An antibody Fv against the acyl carrier protein of Leeia

The most distinctive residue of this site is the serine of an Asp-Ser-Ile motif, where acyl carrier proteins normally bear their phosphopantetheine arm. In our target, the acyl carrier protein from Leeia, it sits at the start of a helix, among acidic and hydrophobic side chains. All structures and binding effects described here are computed predictions, and none has been measured.

Target sequence: MTDQTILDHIKQILSENFEIEPERVHAGANLFTEFDLDSIDAVELAIGLQKLTGRRIQPQDFKEVRTVGDVIAAVQQLLAA

Starting Fv: VH: EVQLVESGGGLVQPDGSLRLSCAVSGYSITSGSYWNWIRQTPGKGLEWVASVTKRGELLYNPSVKGRITISRDGSKNTFYLQMNSLRAEDTAVYYCAKDAIIDFTRMFGVWGQGTLVTVSS VL: DIQLTQSPSSLSASVGDRVTITCRASKSVSILWLNLLNWYQQKPGRAPKLLIYAADSLQSGVPSRFSGSGSGTDFTLTISSLQPEDFATYYCQQSYGEPWTFGQGTKVEIK

Backbone model:
């Protein structure tokens, strides 16, 4: 799965669950300062990514995640396993 | 730099009313975050009172619901706490605060210096 | 409501001492990898100041002698070498569920 395909799915997750316009979503966008994603949103994001990858999300997969680009990198690591 | 300044505190009679203001500079209150009132008393310590979200949703501690109303004015970049039917237990220092989210964790990141509300007995 | 109970309520210590403050929640404040427990410092006449977020993450500008640990219901704030400026009251605060609640505070006095 390419980084762009992953980004497109992240845009869909953010739009459907958090009402974030897809055009605001880019690799450098900070999840907290730009999108106000909190602990409830983390649960919803994890669910969306499990559906995308077919892989179970582990707590450690998100410990260093701060930007959309970090989410893309975490998804790539899950798929490469 | 984000700054919050409370005003409107003072002495008030029981069953009286008072409106507190929090003037915000360095950040638009309609752009993000929760805008919060937190009070502090010697007996109950720190207590979250109310919040308004960037979308205008109003959140209240059940302990104050029905007597206290939070509101905002985006054109003045100011949010308010209207307190009615005041009681002795409402005597406290009232802080306004902006939340922050870091690593999916919400906290009260920026605080004003507080304004004292005294309800005479 | 989630009650937070701090221990001790107050303590006295010397400059250079290691100080440990605990916070116990009435129910778990952890979800996924997140420990939704924050620590604040308050000096007399001042607003609280954030020290530690998410149980163990140090806020920018806070000295490295402060650290936090814990998960679930049991959390700890540690000051590894107490300094004169650390005289203050310390509060834990949960952001797991509304209403967001604070511990009753721990007053740290310098001998």
């Amino acid at each position: 799965m390419t980084d762009q395909t992953i980004l497109d799915h992240i845009k869909q997750i953010l739009s459907e669950n958090f009402e974030i316009e897809p055009e605001r979503v880019h690799a450098g966008a900070n999840l907290f300062t730009e999108f106000d994603l909190d602990s409830i949103d983390a649960v919803e994001l994890a669910i969306g990514l499990q559906k995308l990858t077919g892989r179970r999300i582990q707590p450690q997969d998100f410990k260093e995640v701060r930007t959309v680009g970090d989410v893309i990198a975490a998804v790539q690591q899950l798929l490469a396993a | 730099e984000v700054q919050l300044v409370e005003s409107g505190g003072g002495l008030v009679q029981p069953d009286g009313s008072l409106r507190l203001s929090c003037a915000v500079s360095g950040y638009s209150i309609t752009s993000g975050s929760y805008w919060n009132w937190i009070r502090q008393t010697p007996g109950k310590g720190l207590e979250w009172v109310a919040s308004v979200t960037k979308r205008g949703e109003l959140l209240y501690n059940p302990s104050v619901k029905g007597r206290i109303t939070i509101s905002r004015d985006g054109s003045k970049n100011t949010f308010y706490l209207q307190m009615n039917s005041l009681r002795a237990e409402d005597t406290a220092v009232y802080y306004c605060a902006k939340d922050a989210i870091i690593d999916f964790t919400r906290m009260f990141g920026v605080w004003g210096q507080g304004t004292l509300v005294t309800v005479s007995s | 409501d989630i009650q937070l109970t701090q221990s001790p309520s107050s303590l006295s210590a010397s400059v250079g001492d290691r100080v440990t403050i605990t916070c116990r929640a009435s129910k778990s404040v952890s979800i996924l990898w997140l420990n939704l427990l924050n620590w604040y410092q308050q000096k007399p006449g001042r607003a609280p100041k954030l020290l530690i977020y998410a149980a163990d993450s140090l806020q920018s500008g806070v000295p490295s002698r402060f650290s936090g640990s814990g998960s679930g219901t049991d959390f700890t704030l540690t000051i590894s070498s107490l300094q004169p400026e650390d005289f203050a009251t310390y509060y834990c605060q949960q952001s797991y569920g509304e209403p967001w609640t604070f511990g009753q505070g721990t007053k740290v006095e310098i001998k």

Heavy and light chain residues carry the prefixes H: and L:, and unprefixed residues belong to the target. Numbering runs sequentially along each chain, without an antibody numbering scheme.

At the start, CDR-H3 lies across Phe32 and the Asp36 to Asp38 loop, next to the motif's Ser39. CDR-H2 makes salt bridges to Glu19 and Asp36, while CDR-L1 covers Ser39, Ala42, Val43 and the stretch from Pro59 to Lys63.

1. The candidate swaps H:tyrosine 34 to asparagine and H:phenylalanine 104 to tryptophan, and predicted affinity rises sharply. Position H:34 makes no steady contact either way. In CDR-H3, H:Trp104 keeps the phenylalanine's packing on Phe32, Leu37, Asp38 and Ala42 and its main-chain hydrogen bond with Ser39. It also reaches Leu31 and bonds to the Phe62 backbone. A larger ring with an NH donor plausibly suits this hydrophobic pocket, though the swaps are not separated. Both enter the running best.

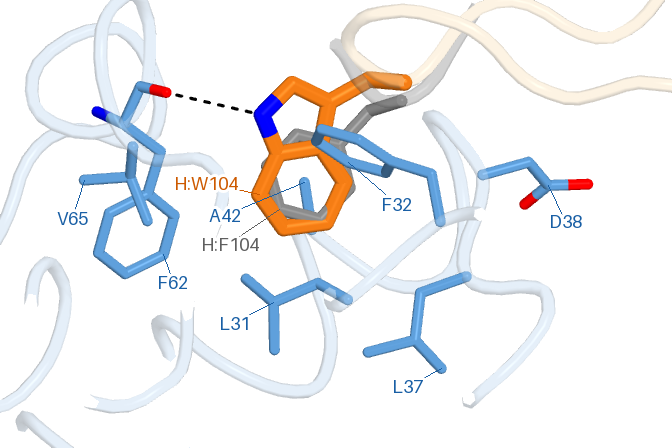
H:phenylalanine 104 to tryptophan among Leu31, Phe32, Leu37 and Phe62, with the old side chain gray, the new one orange and target residues blue. Only one of the repeated predictions is pictured each time, with dashes for its possible hydrogen bonds; the discussion ignores those that don't recur across predictions.

2. With H:tyrosine 27 to asparagine, H:arginine 55 to lysine and L:leucine 36 to methionine, the candidate scores far below the running best. The original residues graze Thr33, pair with Glu19 and rest on Ser39, respectively. Lysine keeps the charge but lacks arginine's broad hydrogen-bonding head. No reliable pose emerges, however, and no single swap can be blamed.

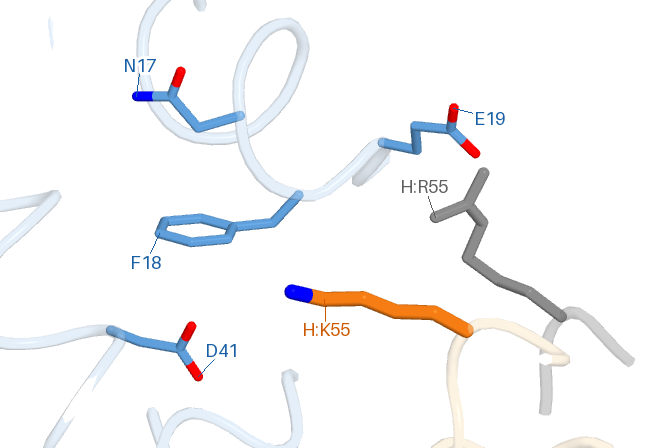
H:arginine 55 to lysine near Asn17, Phe18 and Glu19, overlaid on the earlier pose.

3. Swapping H:isoleucine 101 to valine makes predicted affinity rise. The shorter branch keeps Phe32, Asp36 and Asp38 but lets go of Leu37. H:Trp104 now reaches Val65 and H:Arg106 bonds to the Asp36 backbone, while CDR-L1 loses packing on Val43 and Ser39. Removing a methyl group may let CDR-H3 seat better. The valine is carried forward.

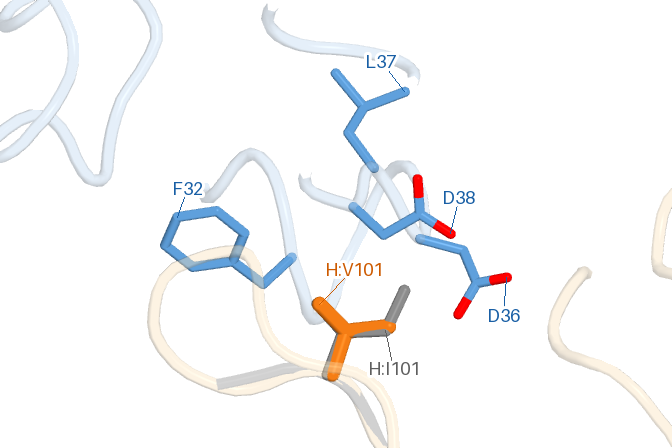
H:isoleucine 101 to valine beside Phe32, Asp36, Leu37 and Asp38.

4. Next come L:leucine 34 to histidine and L:leucine 36 to arginine, a pair far inferior by the score. Both CDR-L1 leucines only brush Ser39, and the candidate has no dependable pose. Polar replacements may disturb the loop's own packing, but the contacts do not settle this.

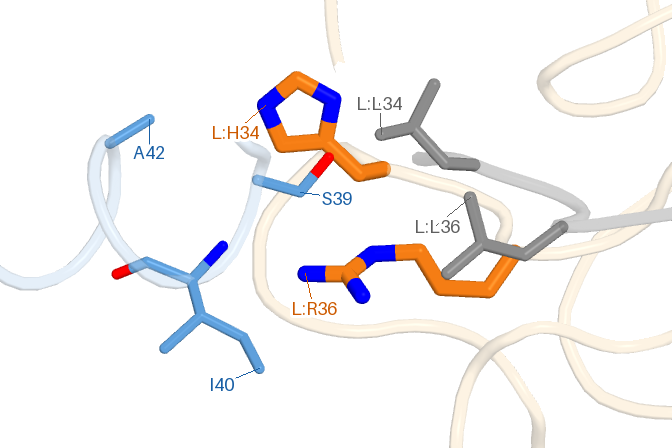
L:leucine 34 to histidine and L:leucine 36 to arginine near Ser39, Ile40 and Ala42.

5. When the swap is L:isoleucine 31 to histidine, predicted affinity falls steeply. The isoleucine lies lightly against Ser39, and the histidine variant cannot be placed with confidence. So slight a contact does not explain the loss.

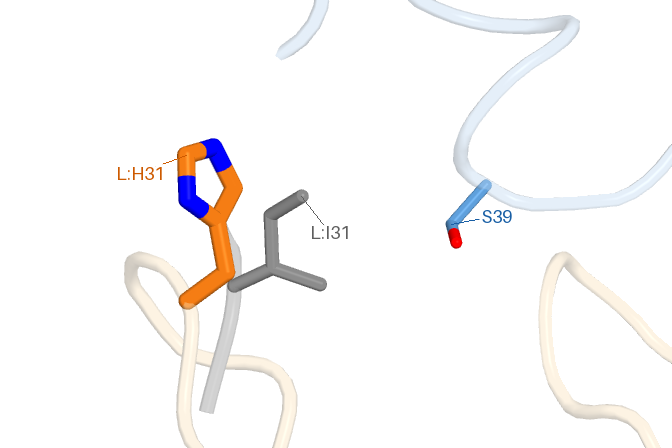
L:isoleucine 31 to histidine beside Ser39, overlaid on the earlier pose.

6. A candidate with H:serine 33 to arginine scores below the running best. Where this CDR-H1 serine just grazes Asp36, arginine forms a salt bridge with it, lies against Thr33 and bonds to that residue's backbone. Meanwhile H:Arg55 loses a hydrogen bond to the Asn17 backbone. Asp36 already has basic partners, so another may compete with them more than it helps.

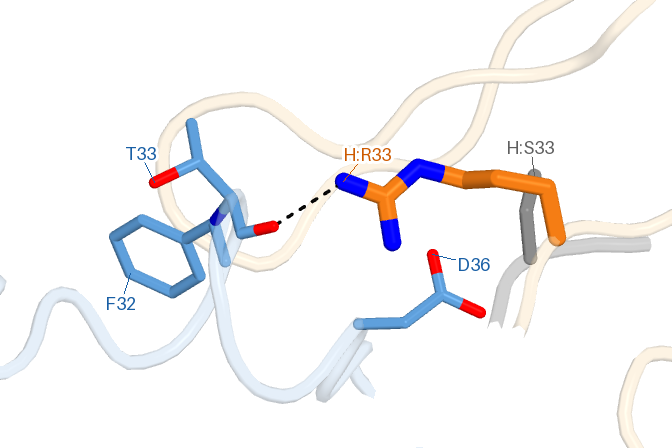
H:serine 33 to arginine beside Phe32, Thr33 and Asp36.

7. Changing H:serine 33 to asparagine and H:tryptophan 104 to phenylalanine lowers predicted affinity greatly, and the pose becomes uncertain. The tryptophan spans the pocket from Leu31 to Val65 and bonds to the backbones of Phe62 and Val65. Phenylalanine is smaller and has no ring donor. That fits the first candidate, although the swap at H:33, beside Asp36, could also contribute.

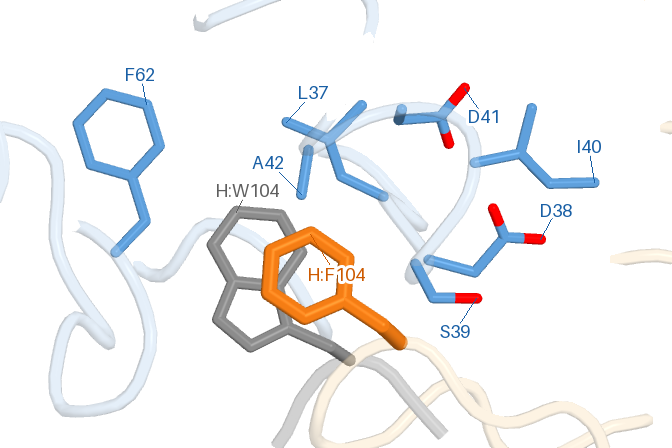
H:tryptophan 104 to phenylalanine near Leu37, Ala42 and Phe62, overlaid on the earlier pose.

8. The swap of L:leucine 32 to aspartate proves far inferior by the score. Leucine rests on Pro59, whereas the aspartate variant finds no convincing placement. A carboxylate is probably a poor partner for a nonpolar proline ring, especially on an acidic target.

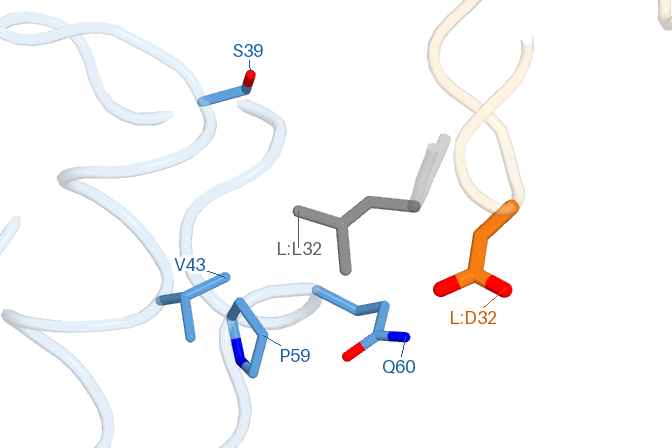
L:leucine 32 to aspartate near Val43 and Pro59, overlaid on the earlier pose.

9. Here H:serine 33 goes to tyrosine and H:arginine 55 to serine, and predicted affinity falls a long way. The candidate, which has no reliable pose, adds bulk beside Asp36 and removes the arginine that bonds to the Asn17 backbone. Either could be costly, as both positions have changed in other losing candidates.

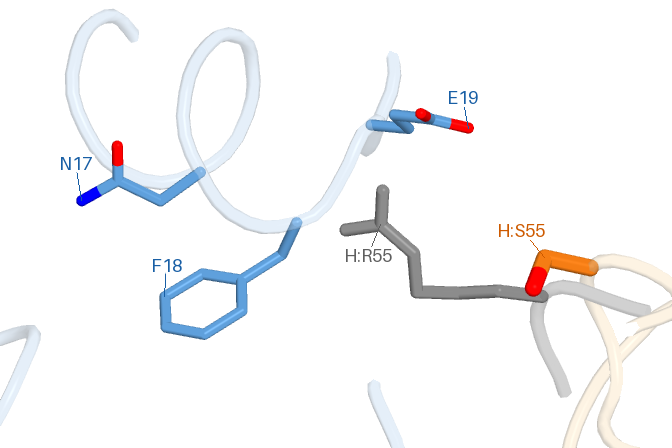
H:arginine 55 to serine near Asn17, Phe18 and Glu19, overlaid on the earlier pose.

10. Combining H:aspartate 103 to glycine with L:leucine 34 to valine scores far below the running best and leaves the binding mode unresolved. Glycine cannot keep the salt bridge to Arg66 and may loosen CDR-H3 right beside H:Trp104. That seems the likelier cause, since L:Leu34 only skims Ser39, but it is not isolated.

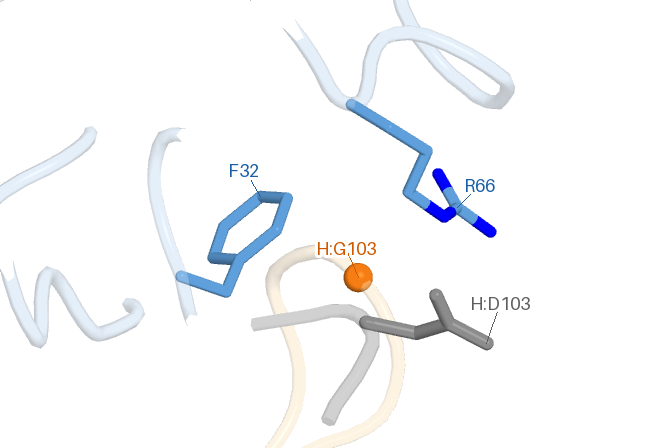
H:aspartate 103 to glycine near Phe32 and Arg66.

11. This candidate takes H:serine 33 to threonine, H:aspartate 103 to methionine and L:isoleucine 31 to phenylalanine, and is much inferior by the score. No trustworthy pose results. The other swaps enlarge residues that lightly touch Asp36 and Ser39, while methionine removes the charge facing Arg66. Again that salt bridge is a suspect.

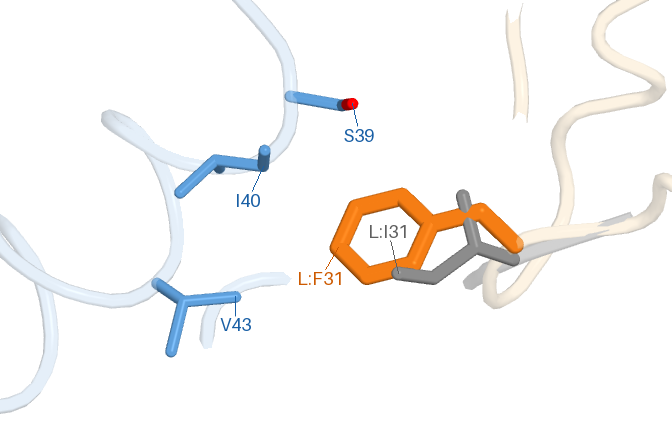
L:isoleucine 31 to phenylalanine near Ser39, Ile40 and Val43, overlaid on the earlier pose.

12. With H:glycine 32 to proline, predicted affinity rises. Glycine has no steady contact, whereas proline lightly meets Arg24, Glu34, Phe35 and Asp36. H:Trp104 gives up its bond to the Val65 backbone. The new contacts are faint, so the benefit may come from stiffening CDR-H1. Proline joins the running best.

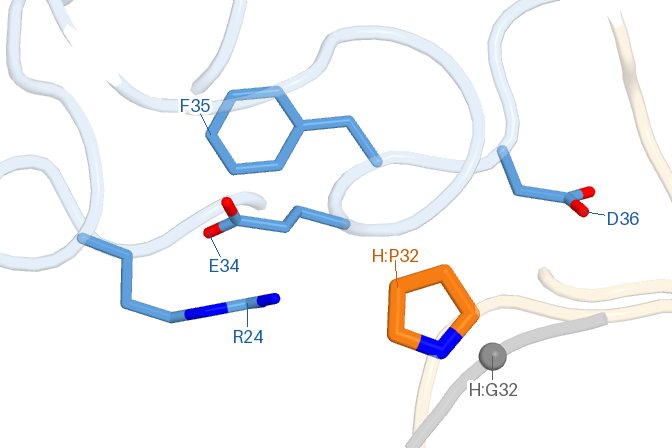
H:glycine 32 to proline near Arg24, Glu34, Phe35 and Asp36.

13. Swapping L:glutamate 98 to leucine gives a candidate that scores far below the running best and cannot be confidently positioned. This CDR-L3 glutamate has no steady target contact, so the interface offers no explanation.

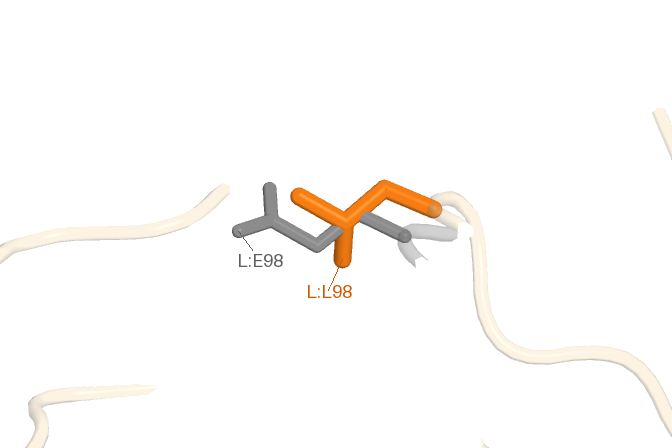
L:glutamate 98 to leucine, overlaid on the earlier pose, with no target residue close enough to draw.

14. For H:asparagine 34 to aspartate, L:valine 29 to isoleucine and L:isoleucine 31 to aspartate, predicted affinity falls heavily. H:Asn34 grazes Asp36, L:Ile31 grazes Ser39 and Ile40, and L:Val29 has no steady contact. Added negative charge may be repelled by this acidic surface, though without a firm pose that remains an inference.

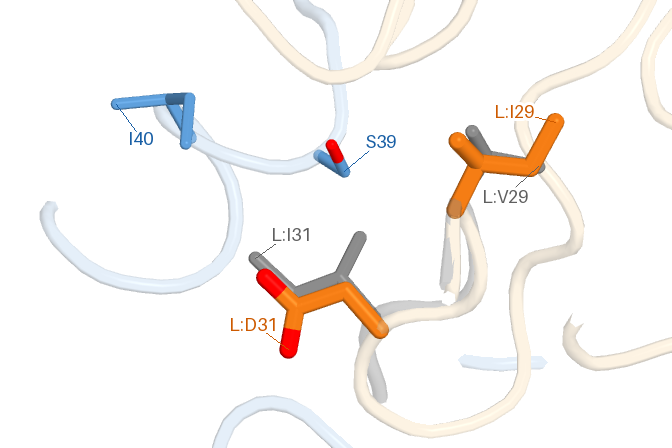
L:isoleucine 31 to aspartate and L:valine 29 to isoleucine near Ser39 and Ile40, overlaid on the earlier pose.

15. A candidate with L:serine 30 to isoleucine, L:isoleucine 31 to histidine and L:glutamate 98 to leucine is superior by the score. L:His31 turns a glancing contact into packing on Ser39 and Ile40, with a hydrogen bond to Ser39. H:Trp104 and L:Leu32 also close onto that serine. Positions L:30 and L:98 make no steady contact before or after. The histidine and the leucine each lost badly alone, so their effects appear to depend on context, perhaps on L:Ile30 or, for the histidine, on H:Pro32. All three swaps are kept.

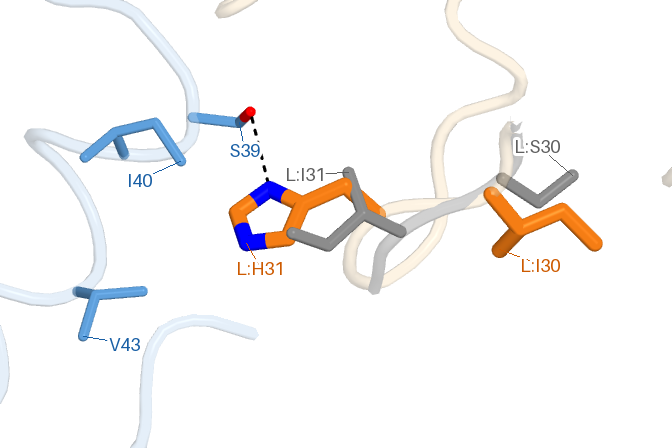
L:isoleucine 31 to histidine and L:serine 30 to isoleucine near Ser39, Ile40 and Val43.

16. On swapping H:lysine 54 to aspartate, predicted affinity falls sharply. This CDR-H2 lysine forms salt bridges with Asp36 and Asp41 and bonds to the Asp36 backbone. Reversing its charge probably turns attraction into repulsion, and no credible pose remains.

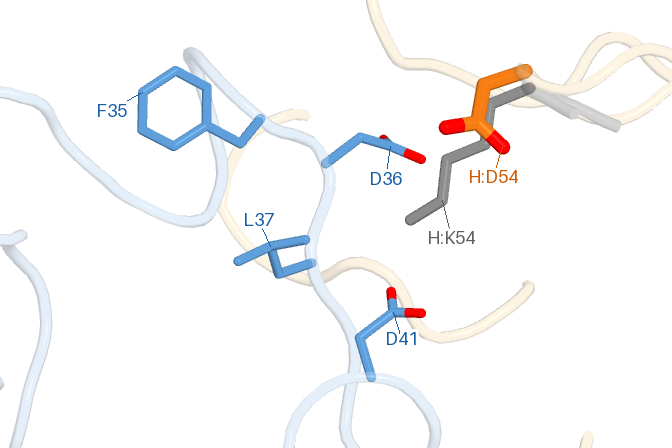
H:lysine 54 to aspartate near Asp36 and Asp41, overlaid on the earlier pose.

The best design overall is candidate 15, which scores far above the start and has a confidently predicted interface. It carries H:Pro32, H:Asn34, H:Val101, H:Trp104, L:Ile30, L:His31 and L:Leu98.

Final Fv: VH: EVQLVESGGGLVQPDGSLRLSCAVSGYSITSPSNWNWIRQTPGKGLEWVASVTKRGELLYNPSVKGRITISRDGSKNTFYLQMNSLRAEDTAVYYCAKDAVIDWTRMFGVWGQGTLVTVSS VL: DIQLTQSPSSLSASVGDRVTITCRASKSVIHLWLNLLNWYQQKPGRAPKLLIYAADSLQSGVPSRFSGSGSGTDFTLTISSLQPEDFATYYCQQSYGLPWTFGQGTKVEIK

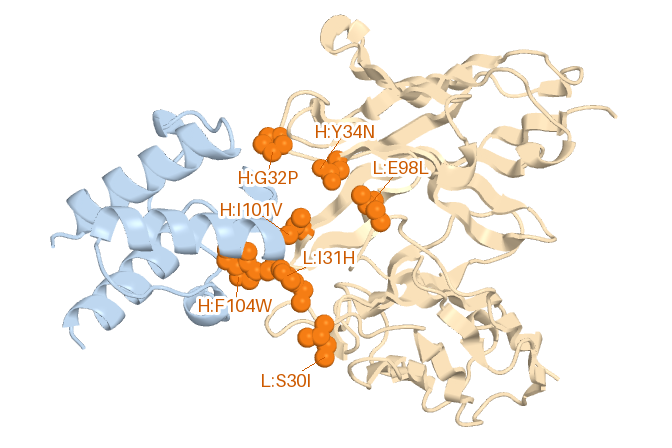
The whole final complex, with the target pale blue, the binder pale orange and side chains that differ from the start as orange spheres.

For this target, the predictions favor a large aromatic anchor, H:Trp104, in the pocket lined by Leu31, Phe32, Leu37, Ala42, Phe62 and Val65, with compact H:Val101 alongside. They favor complementary charges around it: H:Lys54, H:Arg55 and H:Arg106 against Asp36, Asp38 and Asp41, and H:Asp103 against Arg66. On the light chain, hydrophobic L:Leu32 and L:Trp33 cover Val43 and the Pro59 to Lys63 stretch. L:His31 supplies a hydrogen bond to Ser39, but is favored only together with L:Ile30 and L:Leu98. In CDR-H1, the preference is for proline at H:32 and the small serine at H:33.

The predictions argue against acidic residues at H:54 or L:32, and against arginine at H:33 despite its extra salt bridge. With less certainty, because the swaps came in groups, they also discourage shrinking the anchor, replacing H:Arg55 or H:Asp103, and altering L:Leu34 or L:Leu36.